Sequence changes in a minibinder against a sigma-24 subunit

The target is the RNA polymerase sigma-24 subunit, ECF subfamily, from Haliscomenobacter.

Target sequence: MQRTPNLNDEELMGQLAADKLDAAAVLFQRYRVSLFNFFLRQGLAREASEDLVQSIFERVIKYRQSYRRGMAFRAWLYQIARNVQADFQRQGSHKAKEDISKYENHPELIENGLMGLGFEREENLVQMEKAMQQLPKDQLEILLMTRYQRMKYVEVAELLGCSEGAVKLKVFRALQQLRSLYFKLQKS

Starting binder sequence: SLMDRYLALLEEFVQVAEAKNVDHDRVKELKAEVLDVAKRILSEIGQDPEYYTAEAKERFKNKDPKKQFDAATDLAAKVEELNAQAQMNN

All structures and binding effects here are predictions from computer-built interfaces, not measurements.

1. Q: Binder Glu11, on helix 1, rests against target Leu169 and forms a salt bridge with Arg173. Does the E11R mutant still hold onto the target as well as before? A: No, it is predicted to hold on less well, and the starting design remains the incumbent. The mutant has no reliable pose. Swapping an attraction to Arg173 for a like charge probably costs more than this interface can absorb.

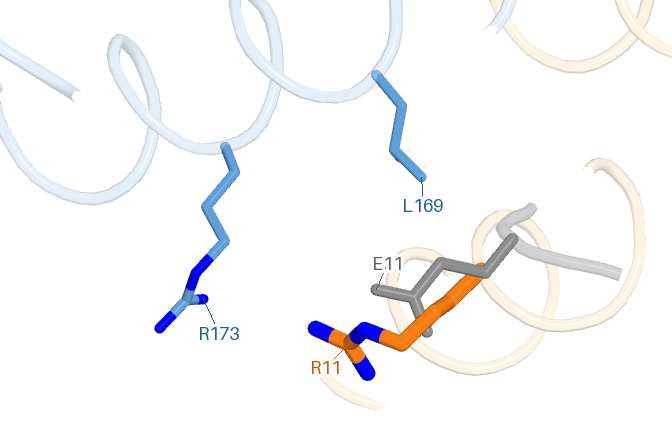
E11R beside target Leu169 and Arg173, with the old side chain gray, the new one orange and target residues blue. These views use one predicted model apiece and draw its polar contacts as dashes; the description keeps to bonds found in a majority of the models.

2. Q: Binder Glu18, on helix 1, hydrogen-bonds to target Ser163 and the Gly165 backbone, while Ala76, on helix 4, touches target Phe172. Would E18D with A76L be a step backward? A: Yes, predicted binding worsens. The mutant cannot be placed with confidence, and either the shorter acid or the bulkier leucine could be responsible.

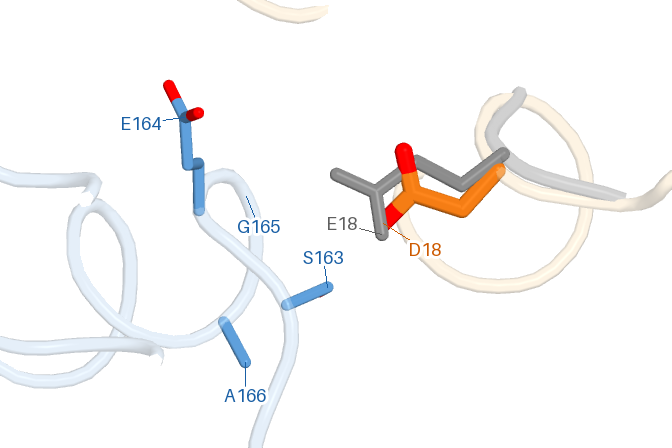
E18D, with the mutant laid onto the incumbent's pose, near target Ser163, Glu164, Gly165 and Ala166.

3. Q: Binder Leu7, on helix 1, lies against target Phe172 and Arg173. Will the target be bound less tightly after L7E? A: No, far more tightly by prediction, and this mutant becomes the incumbent. Glu7 joins Glu11 in salt-bridging Arg173, whose positive charge likely suits an acid better than a hydrocarbon. Elsewhere, target Lys168 gains contact with binder Phe69 and loses its bridge to Asp70.

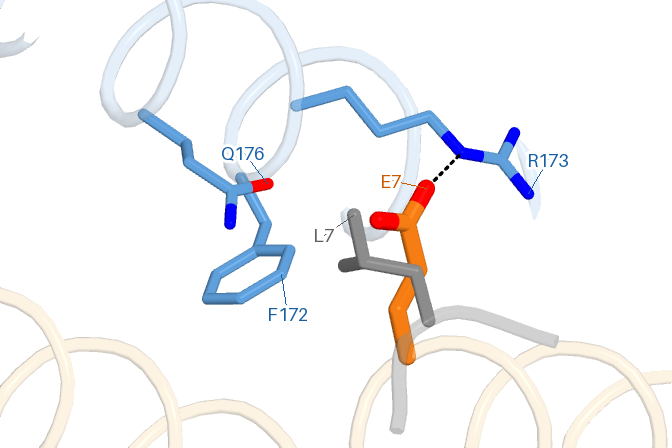
L7E beside target Phe172, Arg173 and Gln176.

4. Q: On binder helix 4, Asp74 forms a salt bridge with target Lys168, and Ala76 meets target Phe172. Would D74E with A76D disrupt binding? A: Yes, modelled binding is badly disrupted, and no dependable pose emerges. A charge pressed against an aromatic ring is a plausible cause, but the two changes are not tested apart.

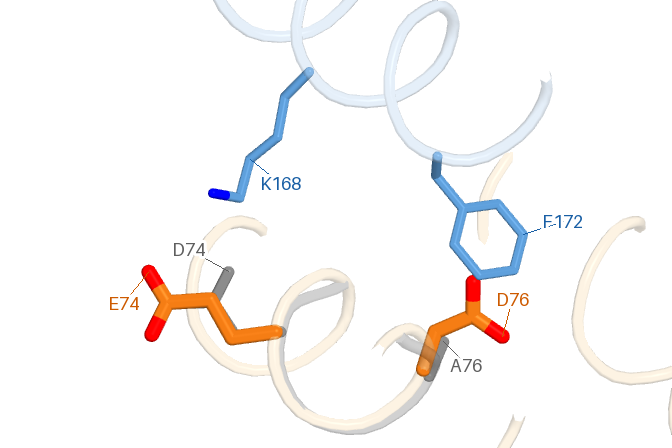
D74E and A76D, with the mutant laid onto the incumbent's pose, near target Lys168 and Phe172.

5. Q: Binder Glu18 hydrogen-bonds to target Ser163 and the backbone of Gly165. Can you tell me whether E18L improves or worsens binding? A: It greatly worsens predicted binding. The mutant's placement is uncertain, but a leucine side chain cannot accept hydrogen bonds, so a polar anchor is presumably lost.

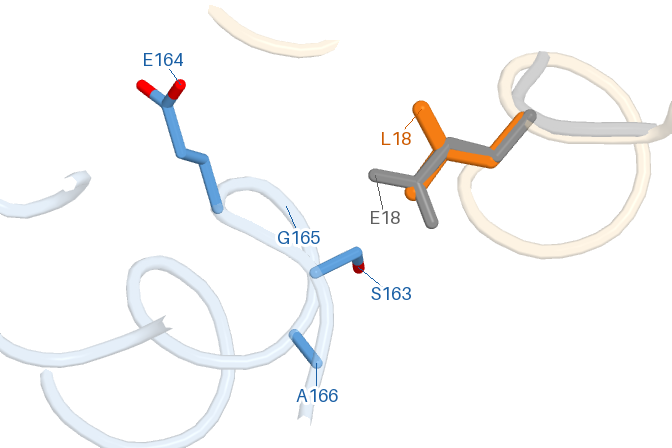
E18L, with the mutant laid onto the incumbent's pose, near target Ser163, Glu164, Gly165 and Ala166.

6. Q: Binder Ala76 touches target Phe172, while Glu80, a turn along helix 4, contacts target Gln176 and salt-bridges Arg179. Does the mutant with A76L and E80G still hold on as well as before? A: No, its computed hold is far weaker. With no trustworthy pose, this mutant alone cannot tell us whether added bulk or lost charge matters more.

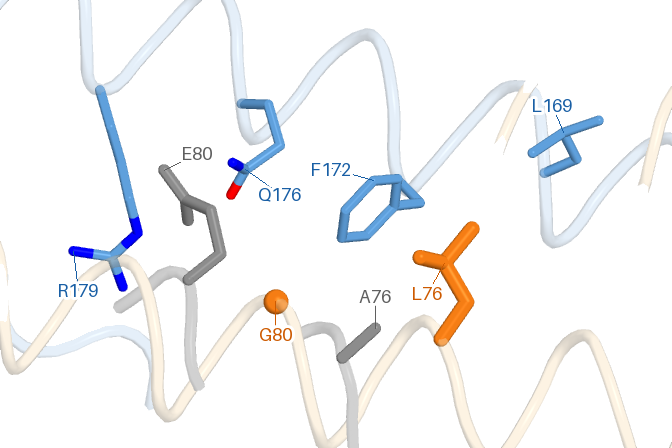
E80G and A76L beside target Leu169, Phe172, Gln176 and Arg179.

7. Q: Take binder Glu80 again, with its contacts to target Gln176 and Arg179. Would E80G alone be a step backward? A: No, the prediction is more like standing still, and the incumbent stays. Gly80 only grazes those residues. Among other shifts, binder Asp70 regains its bridge to target Lys168, and binder Leu10 leaves target Leu169. The bridge to Arg179 appears dispensable.

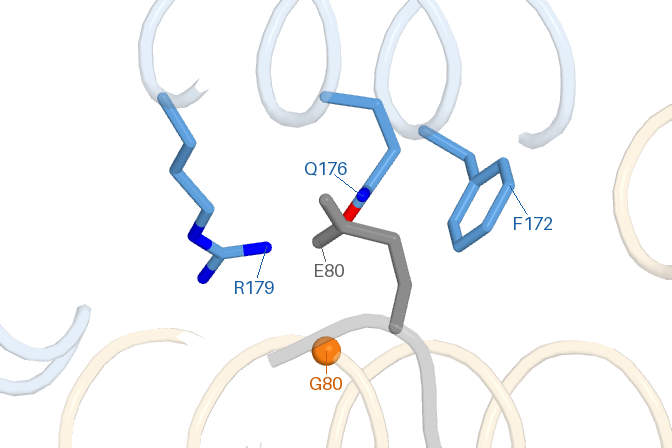
E80G beside target Phe172, Gln176 and Arg179.

8. Q: Binder Ala76 sets its methyl group against target Phe172. Will the target be bound less tightly after A76L alone? A: Yes, it is expected to be bound far less tightly, with no convincing pose. Leucine is probably too large for the space, which could also account for both earlier double mutants containing it.

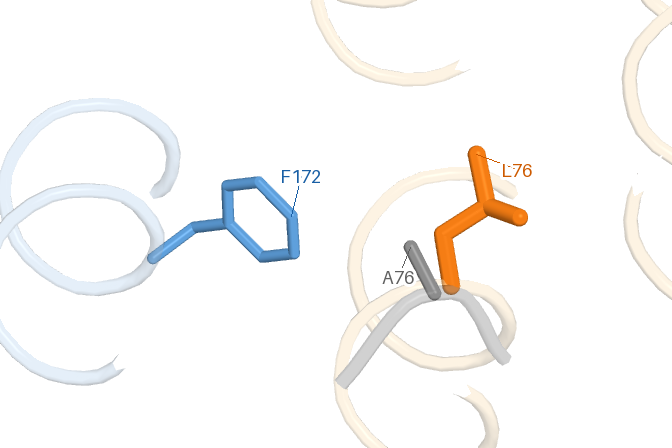
A76L beside target Phe172.

9. Q: Binder Glu80 still lies against target Gln176 and pairs with Arg179. Would E80W disrupt binding? A: Yes, predicted binding is severely disrupted, and the pose is unresolved. Since glycine gives up the same salt bridge at no evident cost, the bulk of tryptophan is the likelier problem.

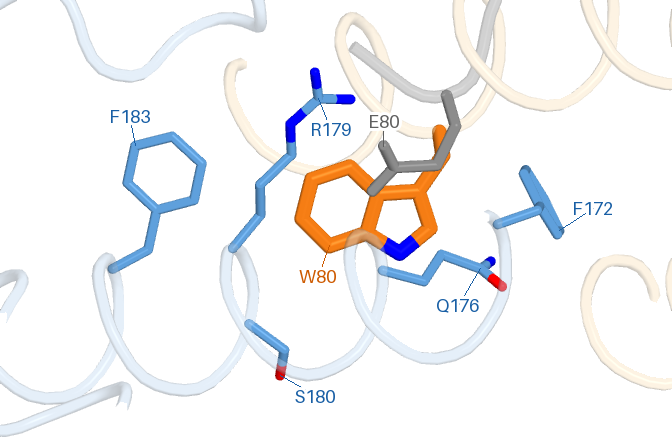
E80W beside target Phe172, Gln176, Arg179, Ser180 and Phe183.

10. Q: Binder Glu11 touches target Leu169 and Arg173, forming a salt bridge with the latter. Does E11L improve or worsen binding? A: It sharply worsens computed binding and leaves no reliable pose. Leucine might suit Leu169, but this incumbent seems to depend on the charge pair, even with Glu7 nearby.

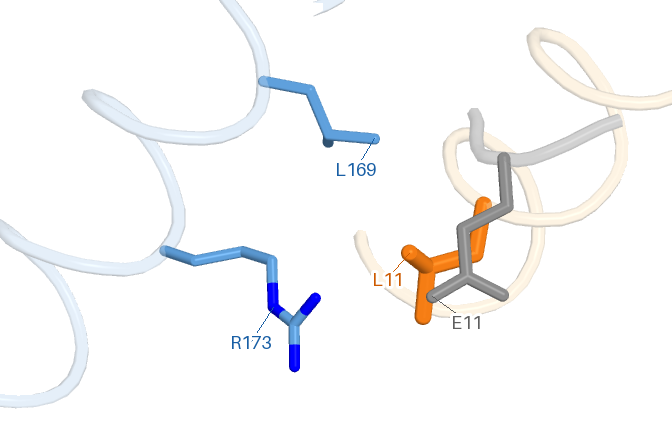
E11L beside target Leu169 and Arg173.

11. Q: On binder helix 4, Thr73 touches target Lys168, and Glu80 engages target Gln176 and Arg179. Does the mutant with T73F and E80G hold on as well as before? A: Yes, and even better by prediction, so both changes enter the incumbent. Phe73 keeps contact with Lys168 and reaches target Tyr153, while Gly80 makes little contact. Lys168 switches its salt bridge from binder Asp74 to Asp70. Because E80G alone looks neutral, the gain probably comes from the new aromatic ring.

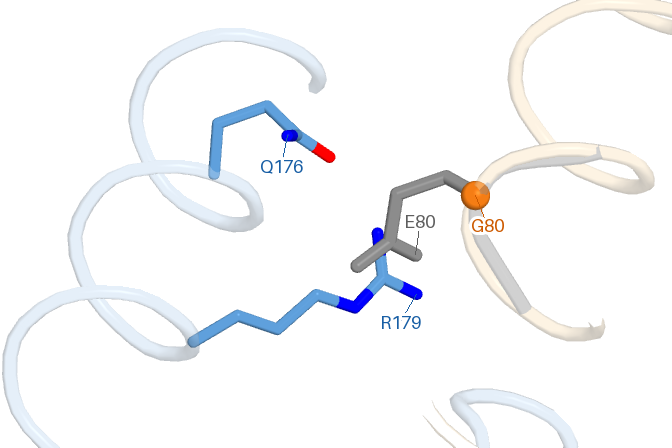
E80G, with the previous binder laid onto the new pose, near target Gln176 and Arg179.

12. Q: Binder Ala76 still meets target Phe172 in this incumbent. Would A76L be a step backward here? A: Yes, modelled binding worsens greatly. Leu76 does touch Phe172, but binder Leu10 loses that ring and binder Glu7 loses its bridge to target Arg173. The larger side chain seems to push helix 1 off some of its contacts.

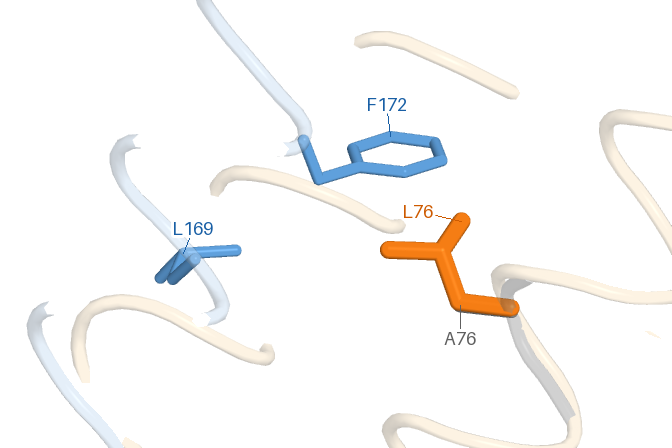
A76L, with the incumbent laid onto the mutant's pose, near target Leu169 and Phe172.

13. Q: Binder Ala77, on helix 4, has no consistent contact with the target in the incumbent. Will the target be bound less tightly after A77M? A: No, more tightly in the prediction, and the change is carried forward. Met77 reaches target Leu175, suggesting that its long, flexible side chain covers a hydrophobic patch beyond the reach of alanine.

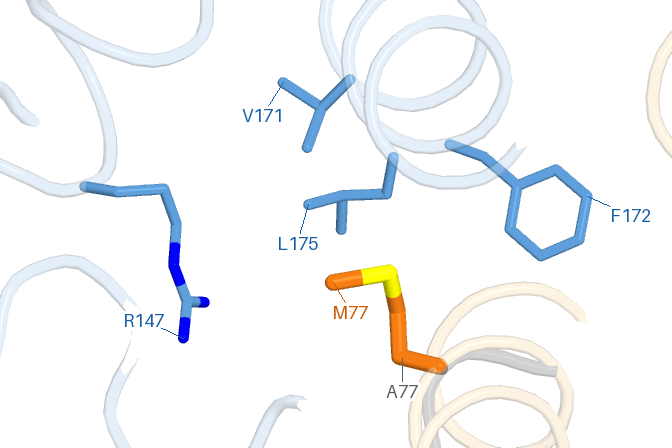
A77M beside target Arg147, Val171, Phe172 and Leu175.

14. Q: Binder Glu11 contacts target Leu169 and bridges to Arg173, while Gln85, on helix 4, touches Gly118 in a target loop. Would E11R with Q85N disrupt binding? A: No, predicted binding looks undisturbed, and neither change is kept. Arg11 retains Leu169 but loses Arg173, and Asn85 only brushes target Gly118 and Glu120. Contacts gained since the first mutant may make Glu11 less essential, though compensation by Q85N is not excluded.

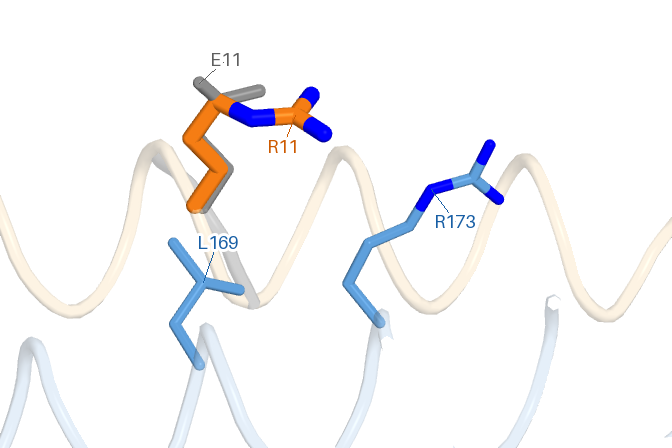
E11R beside target Leu169 and Arg173.

15. Q: Near the end of helix 4, binder Met88 nestles among target Gly118, Phe119, Asn124, Tyr182 and Phe183. Can you tell me whether M88L improves or worsens binding? A: Neither; the computed effect looks neutral, and Met88 stays. Leu88 keeps Asn124, Tyr182 and Phe183, while binder Ala84 picks up Phe119. Either hydrophobic side chain apparently serves.

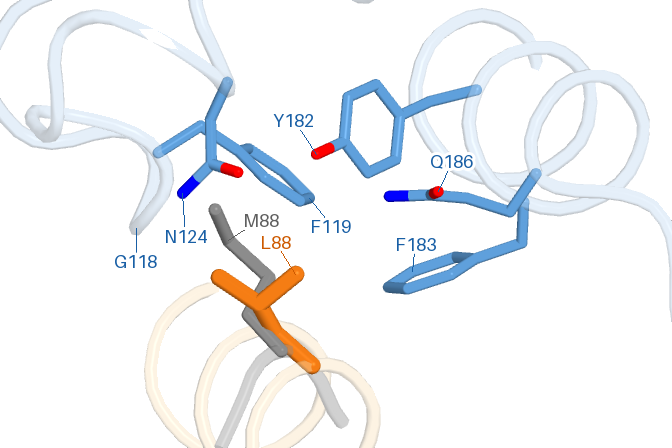
M88L beside target Gly118, Phe119, Asn124, Tyr182, Phe183 and Gln186.

16. Q: Binder Phe73 lies against target Tyr153 and Lys168, and Met88 occupies the site just described. Does the mutant with F73E and M88I hold on as well as before? A: No, it is predicted to hold on less well. Glu73 touches Lys168 without a salt bridge and loses Tyr153, while Ile88 keeps only target Phe119 and Phe183. Poorer packing at either position could explain the decline.

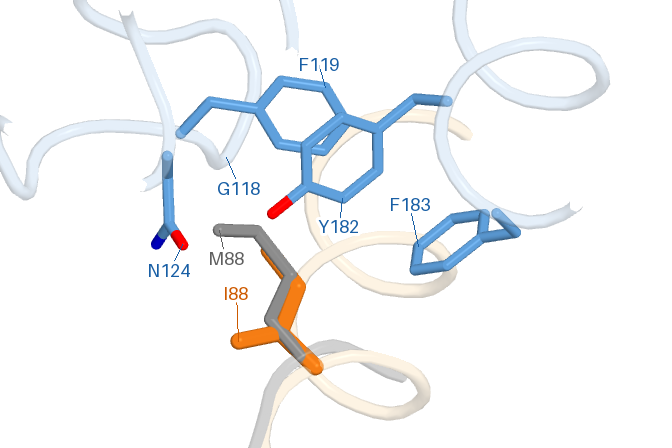
M88I beside target Gly118, Phe119, Asn124, Tyr182 and Phe183.

17. Q: On binder helix 4, Lys67 makes no lasting target contact, and Phe73 meets target Tyr153 and Lys168. Would K67E with F73W be a step backward? A: No, predicted binding stands about still, and the incumbent remains. Glu67 finds no steady partner either. Trp73 keeps both contacts, adds target Val171 and hydrogen-bonds to the Lys168 backbone. A larger ring seems to fit, but the contacts do not explain why it brings no gain.

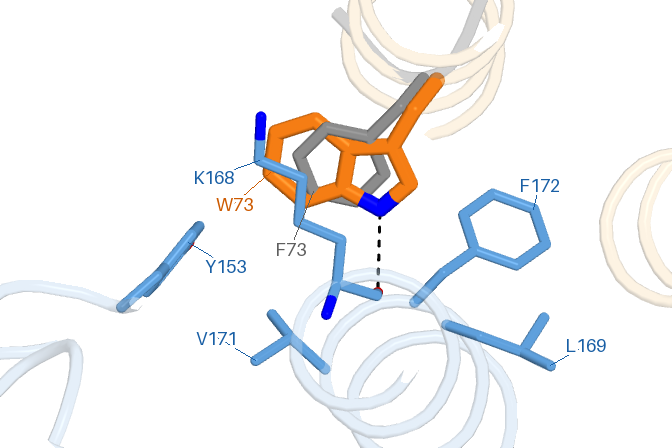
F73W beside target Tyr153, Lys168, Leu169, Val171 and Phe172.

18. Q: Binder Glu18 hydrogen-bonds to target Ser163, and Gln87, on helix 4, touches target Phe183. Will the target be bound less tightly after E18D with Q87E? A: No, about equally tightly by prediction, and neither change is adopted. Both contacts persist. The shorter acid appears adequate at position 18, which further implicates A76L in the second mutant.

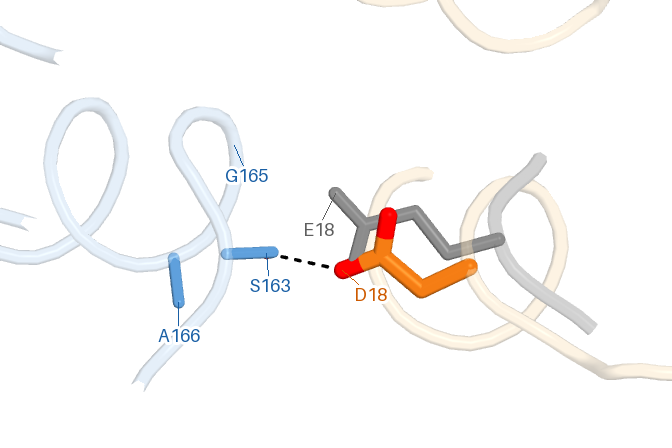
E18D beside target Ser163, Gly165 and Ala166.

The best design overall is mutant 13, which carries L7E, T73F, A77M and E80G. It has a confidently modelled interface and is predicted to bind far better than the start.

Final binder sequence: SLMDRYEALLEEFVQVAEAKNVDHDRVKELKAEVLDVAKRILSEIGQDPEYYTAEAKERFKNKDPKKQFDAAFDLAMKVGELNAQAQMNN

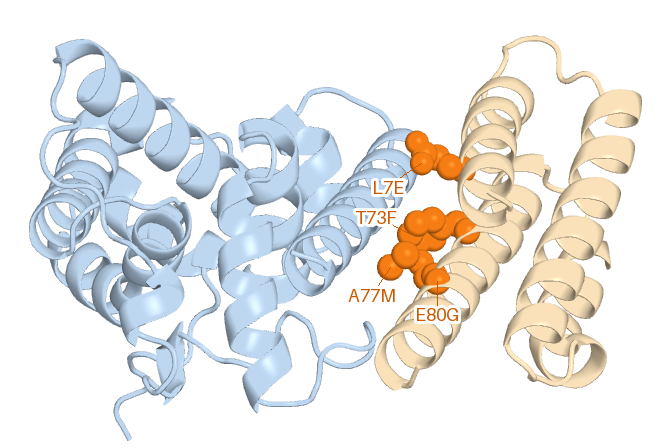
The whole final complex, with the target pale blue, the binder pale orange and the side chains that differ from the start as orange spheres.

What, then, does this target want from a binder? On helix 1, the predictions favor acids at positions 7 and 11 facing target Arg173, and glutamate or aspartate at 18 for target Ser163. On helix 4, they favor an aromatic ring at 73 against target Tyr153 and Lys168, a small alanine at 76 against target Phe172, methionine at 77 reaching target Leu175, and methionine or leucine at 88 beside target Tyr182 and Phe183. Position 80 can do without a side chain.

The predictions argue against leucine at binder position 76, tryptophan at 80, and leucine in place of the acids at 11 or 18. Arginine at 11 is unfavorable in the starting design and tolerated only in a later one, alongside Q85N. Acids at 73 or 76 and isoleucine at 88 are also suspect, although each appears only together with another change.